Engineer: The target is a DUF4911 domain-containing protein from Desulfogranum, possibly just one domain of it: MKKEVFNATTYTIYLRVRKEKIGWLKFIIEGYDGLATLSTLSVSEGLIKIWTTHSSLAQLFALLNAVAGEVTPFPTPTHVAPLG

The starting binder is a nanobody: QVQLQESGGGLVQPGGSLRLSCAASGLTFSNATMGWFRQAPGKEREFVAMITLLLDLTDYADSVKGRFTISRDNGKNTVYLQMDSLKPEDTAVYYCAAIEGIPLGRLPAREYESWGQGTQVTVSS

Backbone model:
Amino acid sequence: MKKEVFNATTYTIYLRVRKEKIGWLKFIIEGYDGLATLSTLSVSEGLIKIWTTHSSLAQLFALLNAVAGEVTPFPTPTHVAPLG
Amino acid sequence: QVQLQESGGGLVQPGGSLRLSCAASGLTFSNATMGWFRQAPGKEREFVAMITLLLDLTDYADSVKGRFTISRDNGKNTVYLQMDSLKPEDTAVYYCAAIEGIPLGRLPAREYESWGQGTQVTVSS
Repeated sequence: MKKEVFNATTYTIYLRVRKEKIGWLKFIIEGYDGLATLSTLSVSEGLIKIWTTHSSLAQLFALLNAVAGEVTPFPTPTHVAPLG
Repeated sequence: QVQLQESGGGLVQPGGSLRLSCAASGLTFSNATMGWFRQAPGKEREFVAMITLLLDLTDYADSVKGRFTISRDNGKNTVYLQMDSLKPEDTAVYYCAAIEGIPLGRLPAREYESWGQGTQVTVSS
């Protein structure tokens, strides 16, 4: 018998990045199968929105931590993903 | 729909304390962020503090760091702003705001989806 403990919870992450890095970050994120979807809220402000699932959240935060210095003009948040 | 109700505002002397509360109803997602903004007469609305309900990440405006503390009830969608060492420049209408999602850094006020009616805080001798 197949047992499914399914967490359908989705997460929306808001992030401000250097506007010239939006395309780069989109390619990186979408290069990981099923990781997340990136939408731009404001190009001029570098404001983006990343939609992901509960199962992908830890991997997404690990990726964002790894690239934070390349993409954000702000200090790295003091708490990013438990796995980071 | 999400509804937010602020309470706890009032008149207080400089150096005094107030505790604002914001109760959310209709909030159906655990990844919400709630925050406080304020607006003084003739000024633009400014960020005060926020807390992500899933992660308990907090952020504060520089002007209130060390004096204000944002917190939440366990198991409830109620957020508090403890305001200590109040100054006349803290006088404003304080608004609670909420959005689905987790800001990693400050999110402009216009992106918050739900707003309370505001509660007046007046710091005056």

What does the site look like?

Analyst: Every structure and binding outcome here is computed, with nothing measured. Numbering is sequential along each chain, not an antibody scheme. The binder's CDR3 forms backbone hydrogen bonds with a target strand at Thr12 and Tyr14, and also reaches target Leu47 and Glu45. CDR1 and CDR2 meet target Tyr11, and CDR2 extends to the target's helical Phe61 and loop residue His79. Each candidate is compared with the reference, the best design so far.

Engineer: What does L104T do? In CDR3, Leu104 rests against target Ile13 and Leu15, and its backbone bonds to Tyr14.

Analyst: The candidate is a much poorer predicted binder. It cannot be placed reliably on the target, so its contacts are unknown. A short, polar threonine probably serves this hydrophobic patch badly.

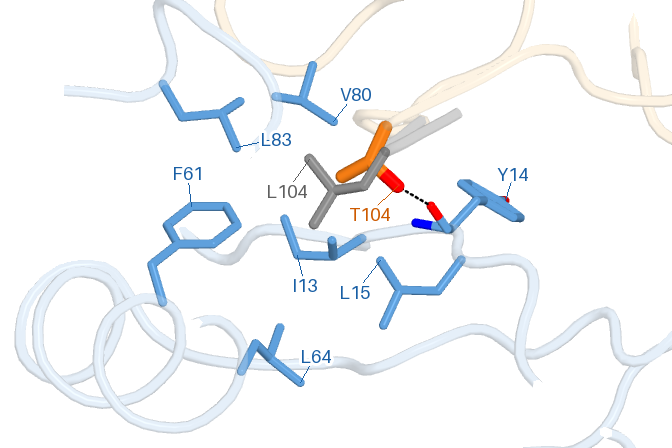
L104T is shown with the old side chain in gray, the new one in orange and target residues, including Ile13, Tyr14 and Leu15, in blue. Each close-up shows one of several predicted models, with close polar atoms joined by dashes; a bond that most other predictions lack is treated as absent in the text.

Engineer: And L57I, in CDR2, where the leucine lies against target His79?

Analyst: Predicted binding is essentially unchanged. Isoleucine keeps no consistent contact with the target, which suggests that the His79 contact contributes little.

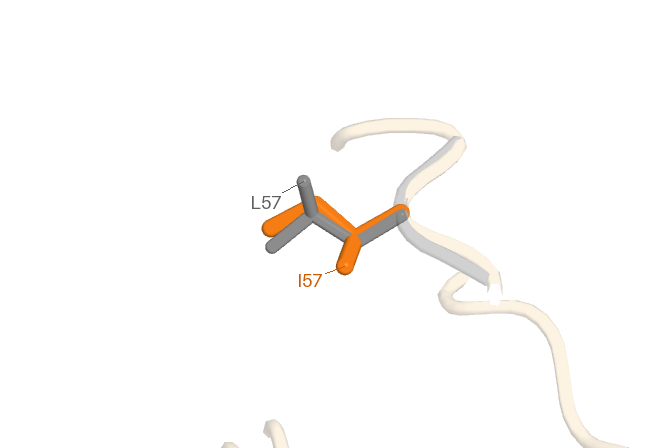
L57I is shown with the old binder laid onto the new pose and no target residue near enough to draw.

Engineer: CDR3's Ile102 touches target Ile13 and makes backbone hydrogen bonds with Thr12 and Tyr14. What about I102F?

Analyst: That is expected to be a weaker binder, and its binding position is uncertain. Isoleucine branches near the backbone and favors strand geometry, and a bulky ring may fit less well beside the paired backbones.

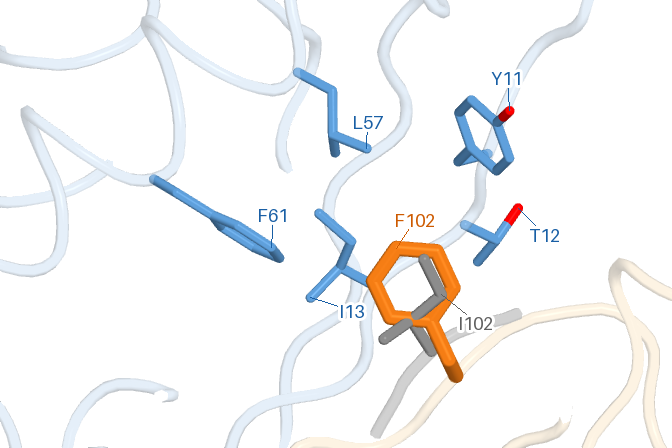
I102F is shown near target Tyr11, Thr12, Ile13 and Phe61.

Engineer: Suppose that same isoleucine, next to target Ile13, takes the substitution I102Y.

Analyst: Predicted binding is greatly reduced, again without a dependable arrangement. Tyrosine may share phenylalanine's shape problem while adding a hydroxyl to hydrophobic surroundings.

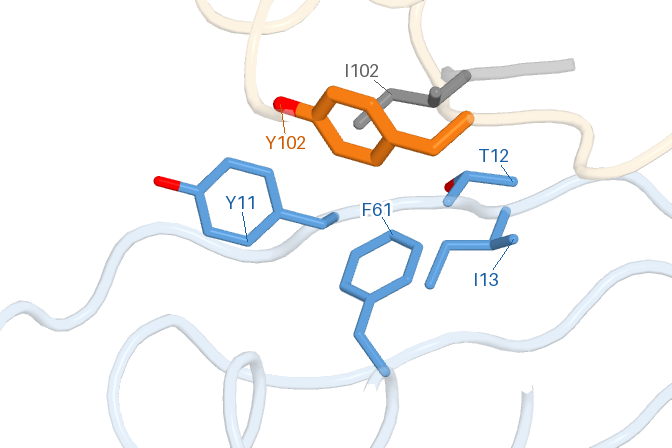
I102Y is shown with target Tyr11, Thr12, Ile13 and Phe61.

Engineer: How does L107F fare? This CDR3 leucine contacts target Tyr14 and Leu47.

Analyst: It is a poorer predicted binder. The complex is too uncertain to read contacts from, though a rigid ring might be awkward in the space leucine occupies.

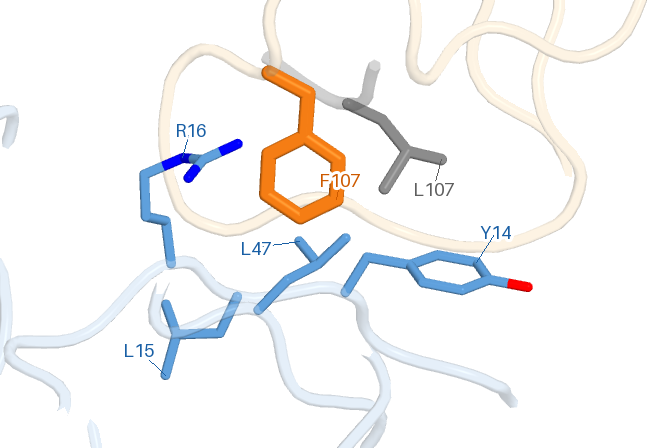
L107F is shown alongside target Tyr14, Leu15, Arg16 and Leu47.

Engineer: Back at Leu104, which covers target Ile13 and Leu15, what happens with L104V?

Analyst: Predicted binding is reduced, and no trustworthy placement emerges. Valine is nonpolar, so threonine's hydroxyl is unlikely to be the whole problem. Both are shorter than leucine and branch earlier, suggesting that reach and shape matter.

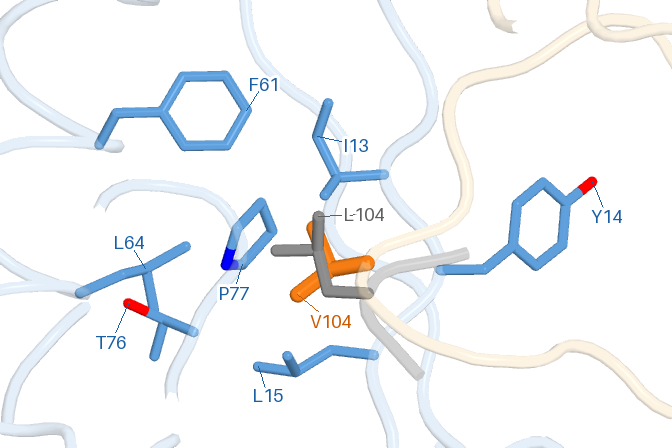
L104V is shown among target residues including Ile13, Tyr14, Leu15 and Phe61.

Engineer: In CDR2, Leu55 leans on target Phe61. What comes of L55N?

Analyst: There is no real change in predicted binding. Asparagine gives up Phe61 and only grazes target Val80, so the leucine's hydrophobic contact appears dispensable.

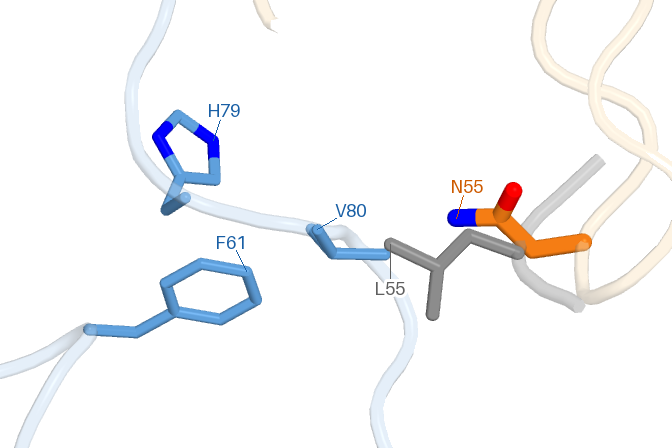
L55N is shown near target Phe61, His79 and Val80.

Engineer: And L57N, replacing the leucine beside target His79?

Analyst: Predicted binding stays about level. Asparagine brushes target Val80, while binder Leu55 picks up target Leu83. Position 57 seems peripheral enough to accept a polar group. The starting design is still the reference.

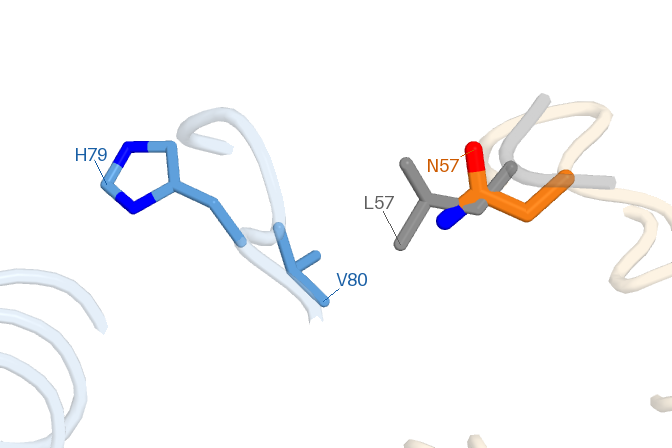
L57N is shown with target His79 and Val80.

Engineer: Glu111 in CDR3 makes only faint contact with target Leu41 and Leu47. What does E111Y do?

Analyst: This candidate is a better predicted binder and becomes the reference. Tyrosine settles against both leucines. The binder also shifts, so that its Leu55 gains target Leu83 and its Leu107 loses target Leu47. The likely benefit is a broad ring covering hydrophobic surface that a charged glutamate suits poorly.

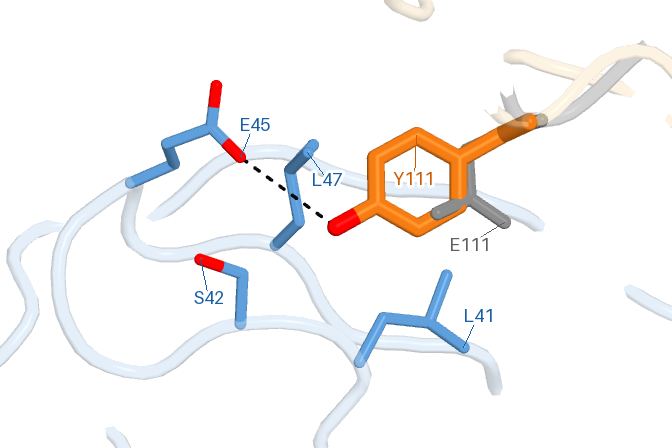
E111Y is shown with target Leu41, Ser42, Glu45 and Leu47.

Engineer: With Tyr111 now on target Leu41 and Leu47, what about Y111R?

Analyst: Expect a weaker binder from the predictions. Arginine keeps Leu47 but not Leu41. Binder Pro108 loses target Leu47, while Leu107 regains it and Leu55 gains target Phe61. A flexible, charged chain probably covers the leucine pair less well than a ring.

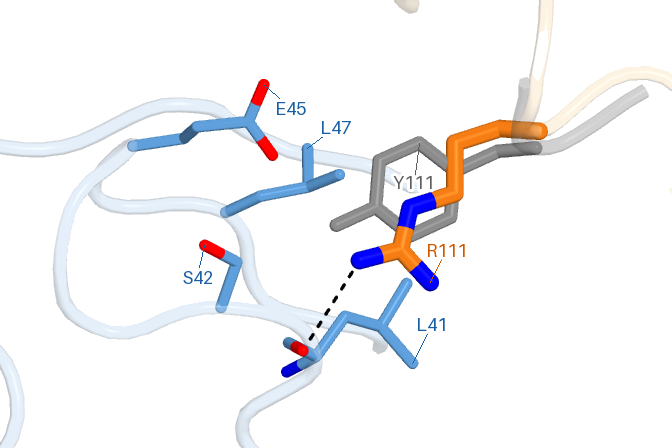
Y111R is shown beside target Leu41, Ser42, Glu45 and Leu47.

Engineer: CDR3's Arg106 just skims target Arg16. How does R106D compare?

Analyst: Predicted binding is improved, and the substitution joins E111Y in the reference. Aspartate sits against Arg16, forming a salt bridge and a hydrogen bond involving the backbone. Binder Ile102 also gains target Tyr11. Turning two neighboring positive charges into an attractive pair is the probable explanation.

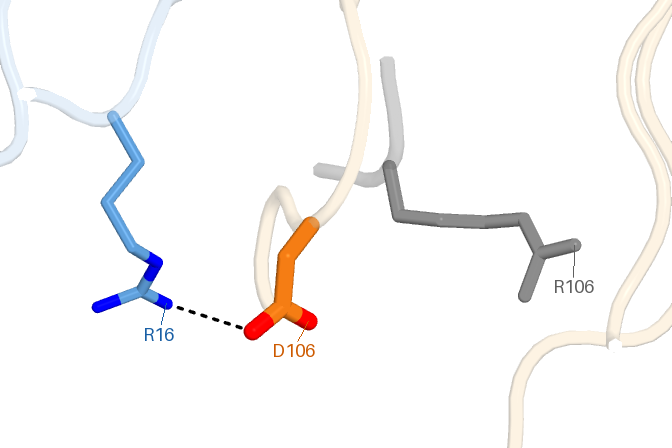
R106D is shown with target Arg16.

Engineer: Arg110, also in CDR3, forms a salt bridge with target Glu45. What about R110K?

Analyst: The two are about equal in predicted binding, so arginine stays. Lysine preserves the bridge, suggesting that either positive side chain serves. Binder Leu104 gains target Phe61 and Tyr111 hydrogen-bonds to Glu45, with no evident net benefit.

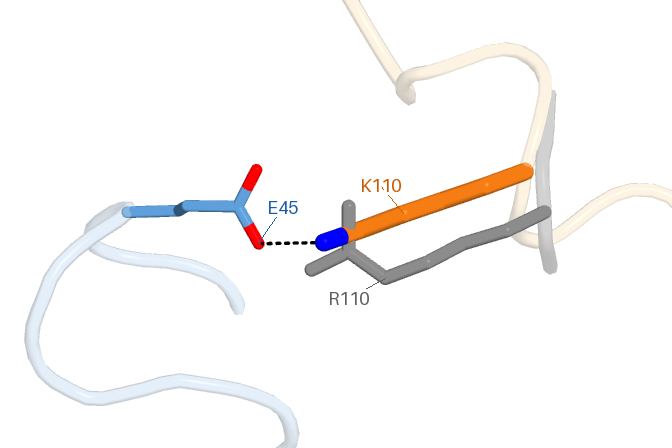
R110K is shown with target Glu45.

Engineer: What does I102F do in this reference? Ile102 now touches target Tyr11 and Ile13, with its backbone bonded to Thr12 and Tyr14.

Analyst: It is expected to be a far weaker binder. Phenylalanine keeps all those contacts and adds target Phe61, while binder Asp106 loses its backbone hydrogen bond with target Arg16. The contacts alone do not explain so large a drop. The ring may strain the loop, in keeping with the earlier aromatic substitutions here.

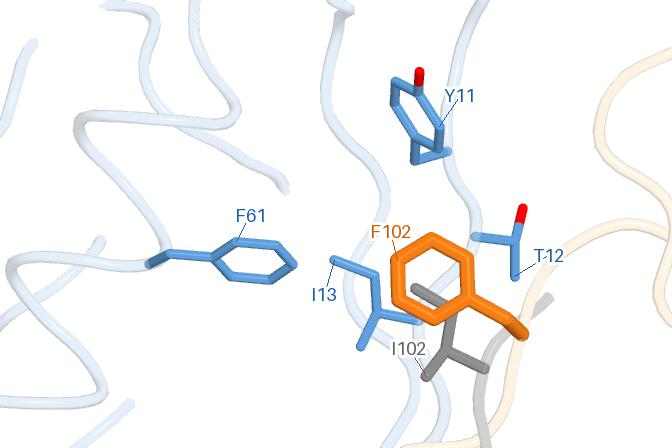
I102F is shown amid target Tyr11, Thr12, Ile13 and Phe61.

Engineer: Its neighbor Pro103 hardly reaches target Tyr14. What is the effect of P103V?

Analyst: The result is a better predicted binder, and the reference takes on this substitution too. Valine nestles against Tyr14, although binder Glu100 and Asp106 lose backbone hydrogen bonds with target Tyr14 and Arg16, respectively. Valine favors an extended backbone, so it may suit this strand-pairing segment better than proline, besides covering the ring.

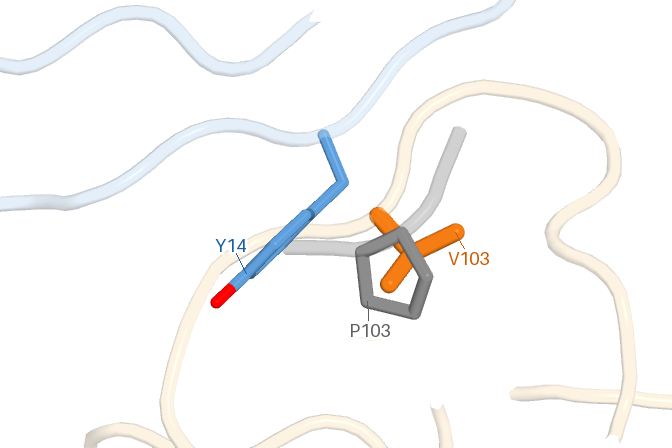
P103V is shown with target Tyr14.

Engineer: Ile99 in CDR3 also lies against target Tyr14. What about I99V?

Analyst: Predicted binding is about the same, and isoleucine remains. Valine still reaches Tyr14, so the extra carbon seems to matter little.

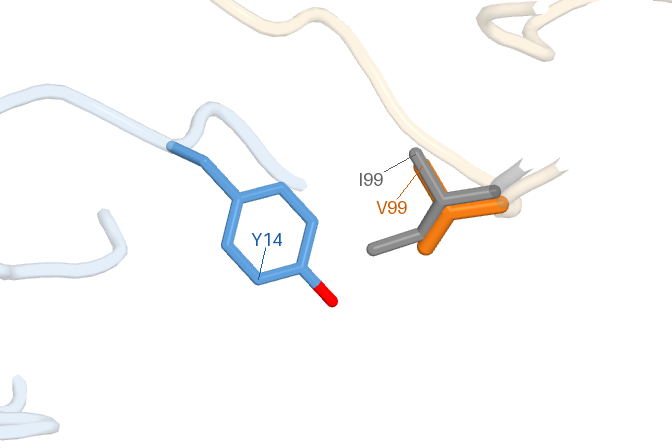
I99V is shown next to target Tyr14.

Engineer: And Y111K, replacing the ring that spans target Leu41 and Leu47?

Analyst: Lysine makes a poorer predicted binder. It contacts only Leu47, which binder Leu107 also regains. As with arginine, the likely cost is losing Leu41 and putting a charge beside hydrophobic surface.

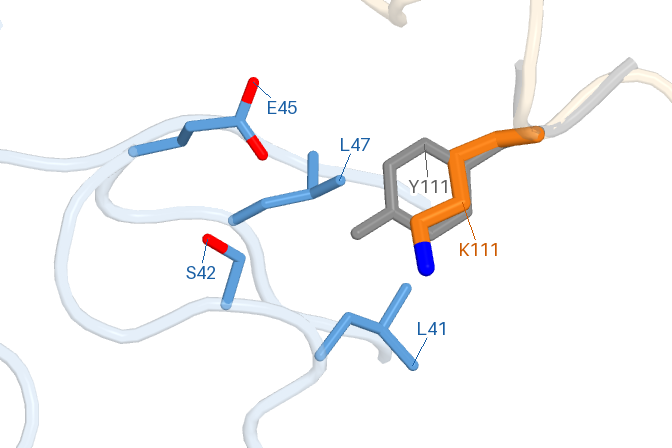
Y111K is shown with target Leu41, Ser42, Glu45 and Leu47.

Engineer: In this reference, CDR2's Leu57 is only just in touch with target Pro77 and His79. What does L57T do?

Analyst: It leaves predicted binding practically unchanged, and leucine stays. Threonine makes a glancing contact with His79, consistent with a position at the edge of the interface.

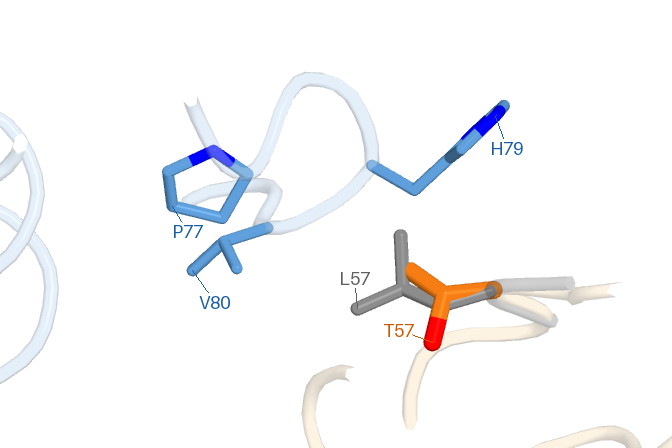
L57T is shown near target Pro77, His79 and Val80.

Engineer: Which design comes out best overall?

Analyst: The one carrying P103V+R106D+E111Y: QVQLQESGGGLVQPGGSLRLSCAASGLTFSNATMGWFRQAPGKEREFVAMITLLLDLTDYADSVKGRFTISRDNGKNTVYLQMDSLKPEDTAVYYCAAIEGIVLGDLPARYYESWGQGTQVTVSS

It is a far better predicted binder than the starting design, though confidence in its modelled interface is only moderate.

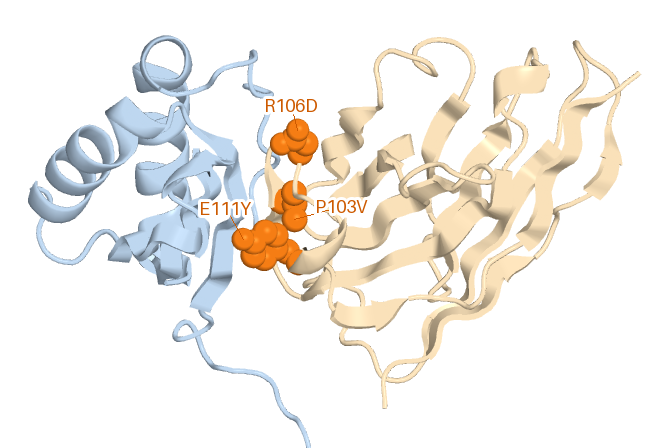
The whole final complex is shown with the target in pale blue, the binder in pale orange and the side chains that differ from the start as orange spheres.

Engineer: So what does this target want from a binder?

Analyst: The predictions favor an interface carried by CDR3, with binder positions 102 and 104 pairing their backbones with target Thr12 and Tyr14. They prefer isoleucine at 102 and leucine at 104, both against target Ile13. Around target Tyr14 they favor aliphatic side chains: valine at binder 103, leucine at 107, and isoleucine or valine at 99.

They also favor tyrosine at binder 111 over target Leu41 and Leu47, with Pro108 sharing Leu47. Charges do best opposite a partner: aspartate at binder 106 for target Arg16, and arginine or lysine at 110 for target Glu45. CDR2 positions 55 and 57 tolerate the substitutions tried, while binder Asn31 and Leu54, which meet target Tyr11, remain untested.

On these predictions, the things to avoid are aromatic rings at binder 102, phenylalanine at 107, short branched residues at 104, a positive charge facing target Arg16, and charged side chains at 111.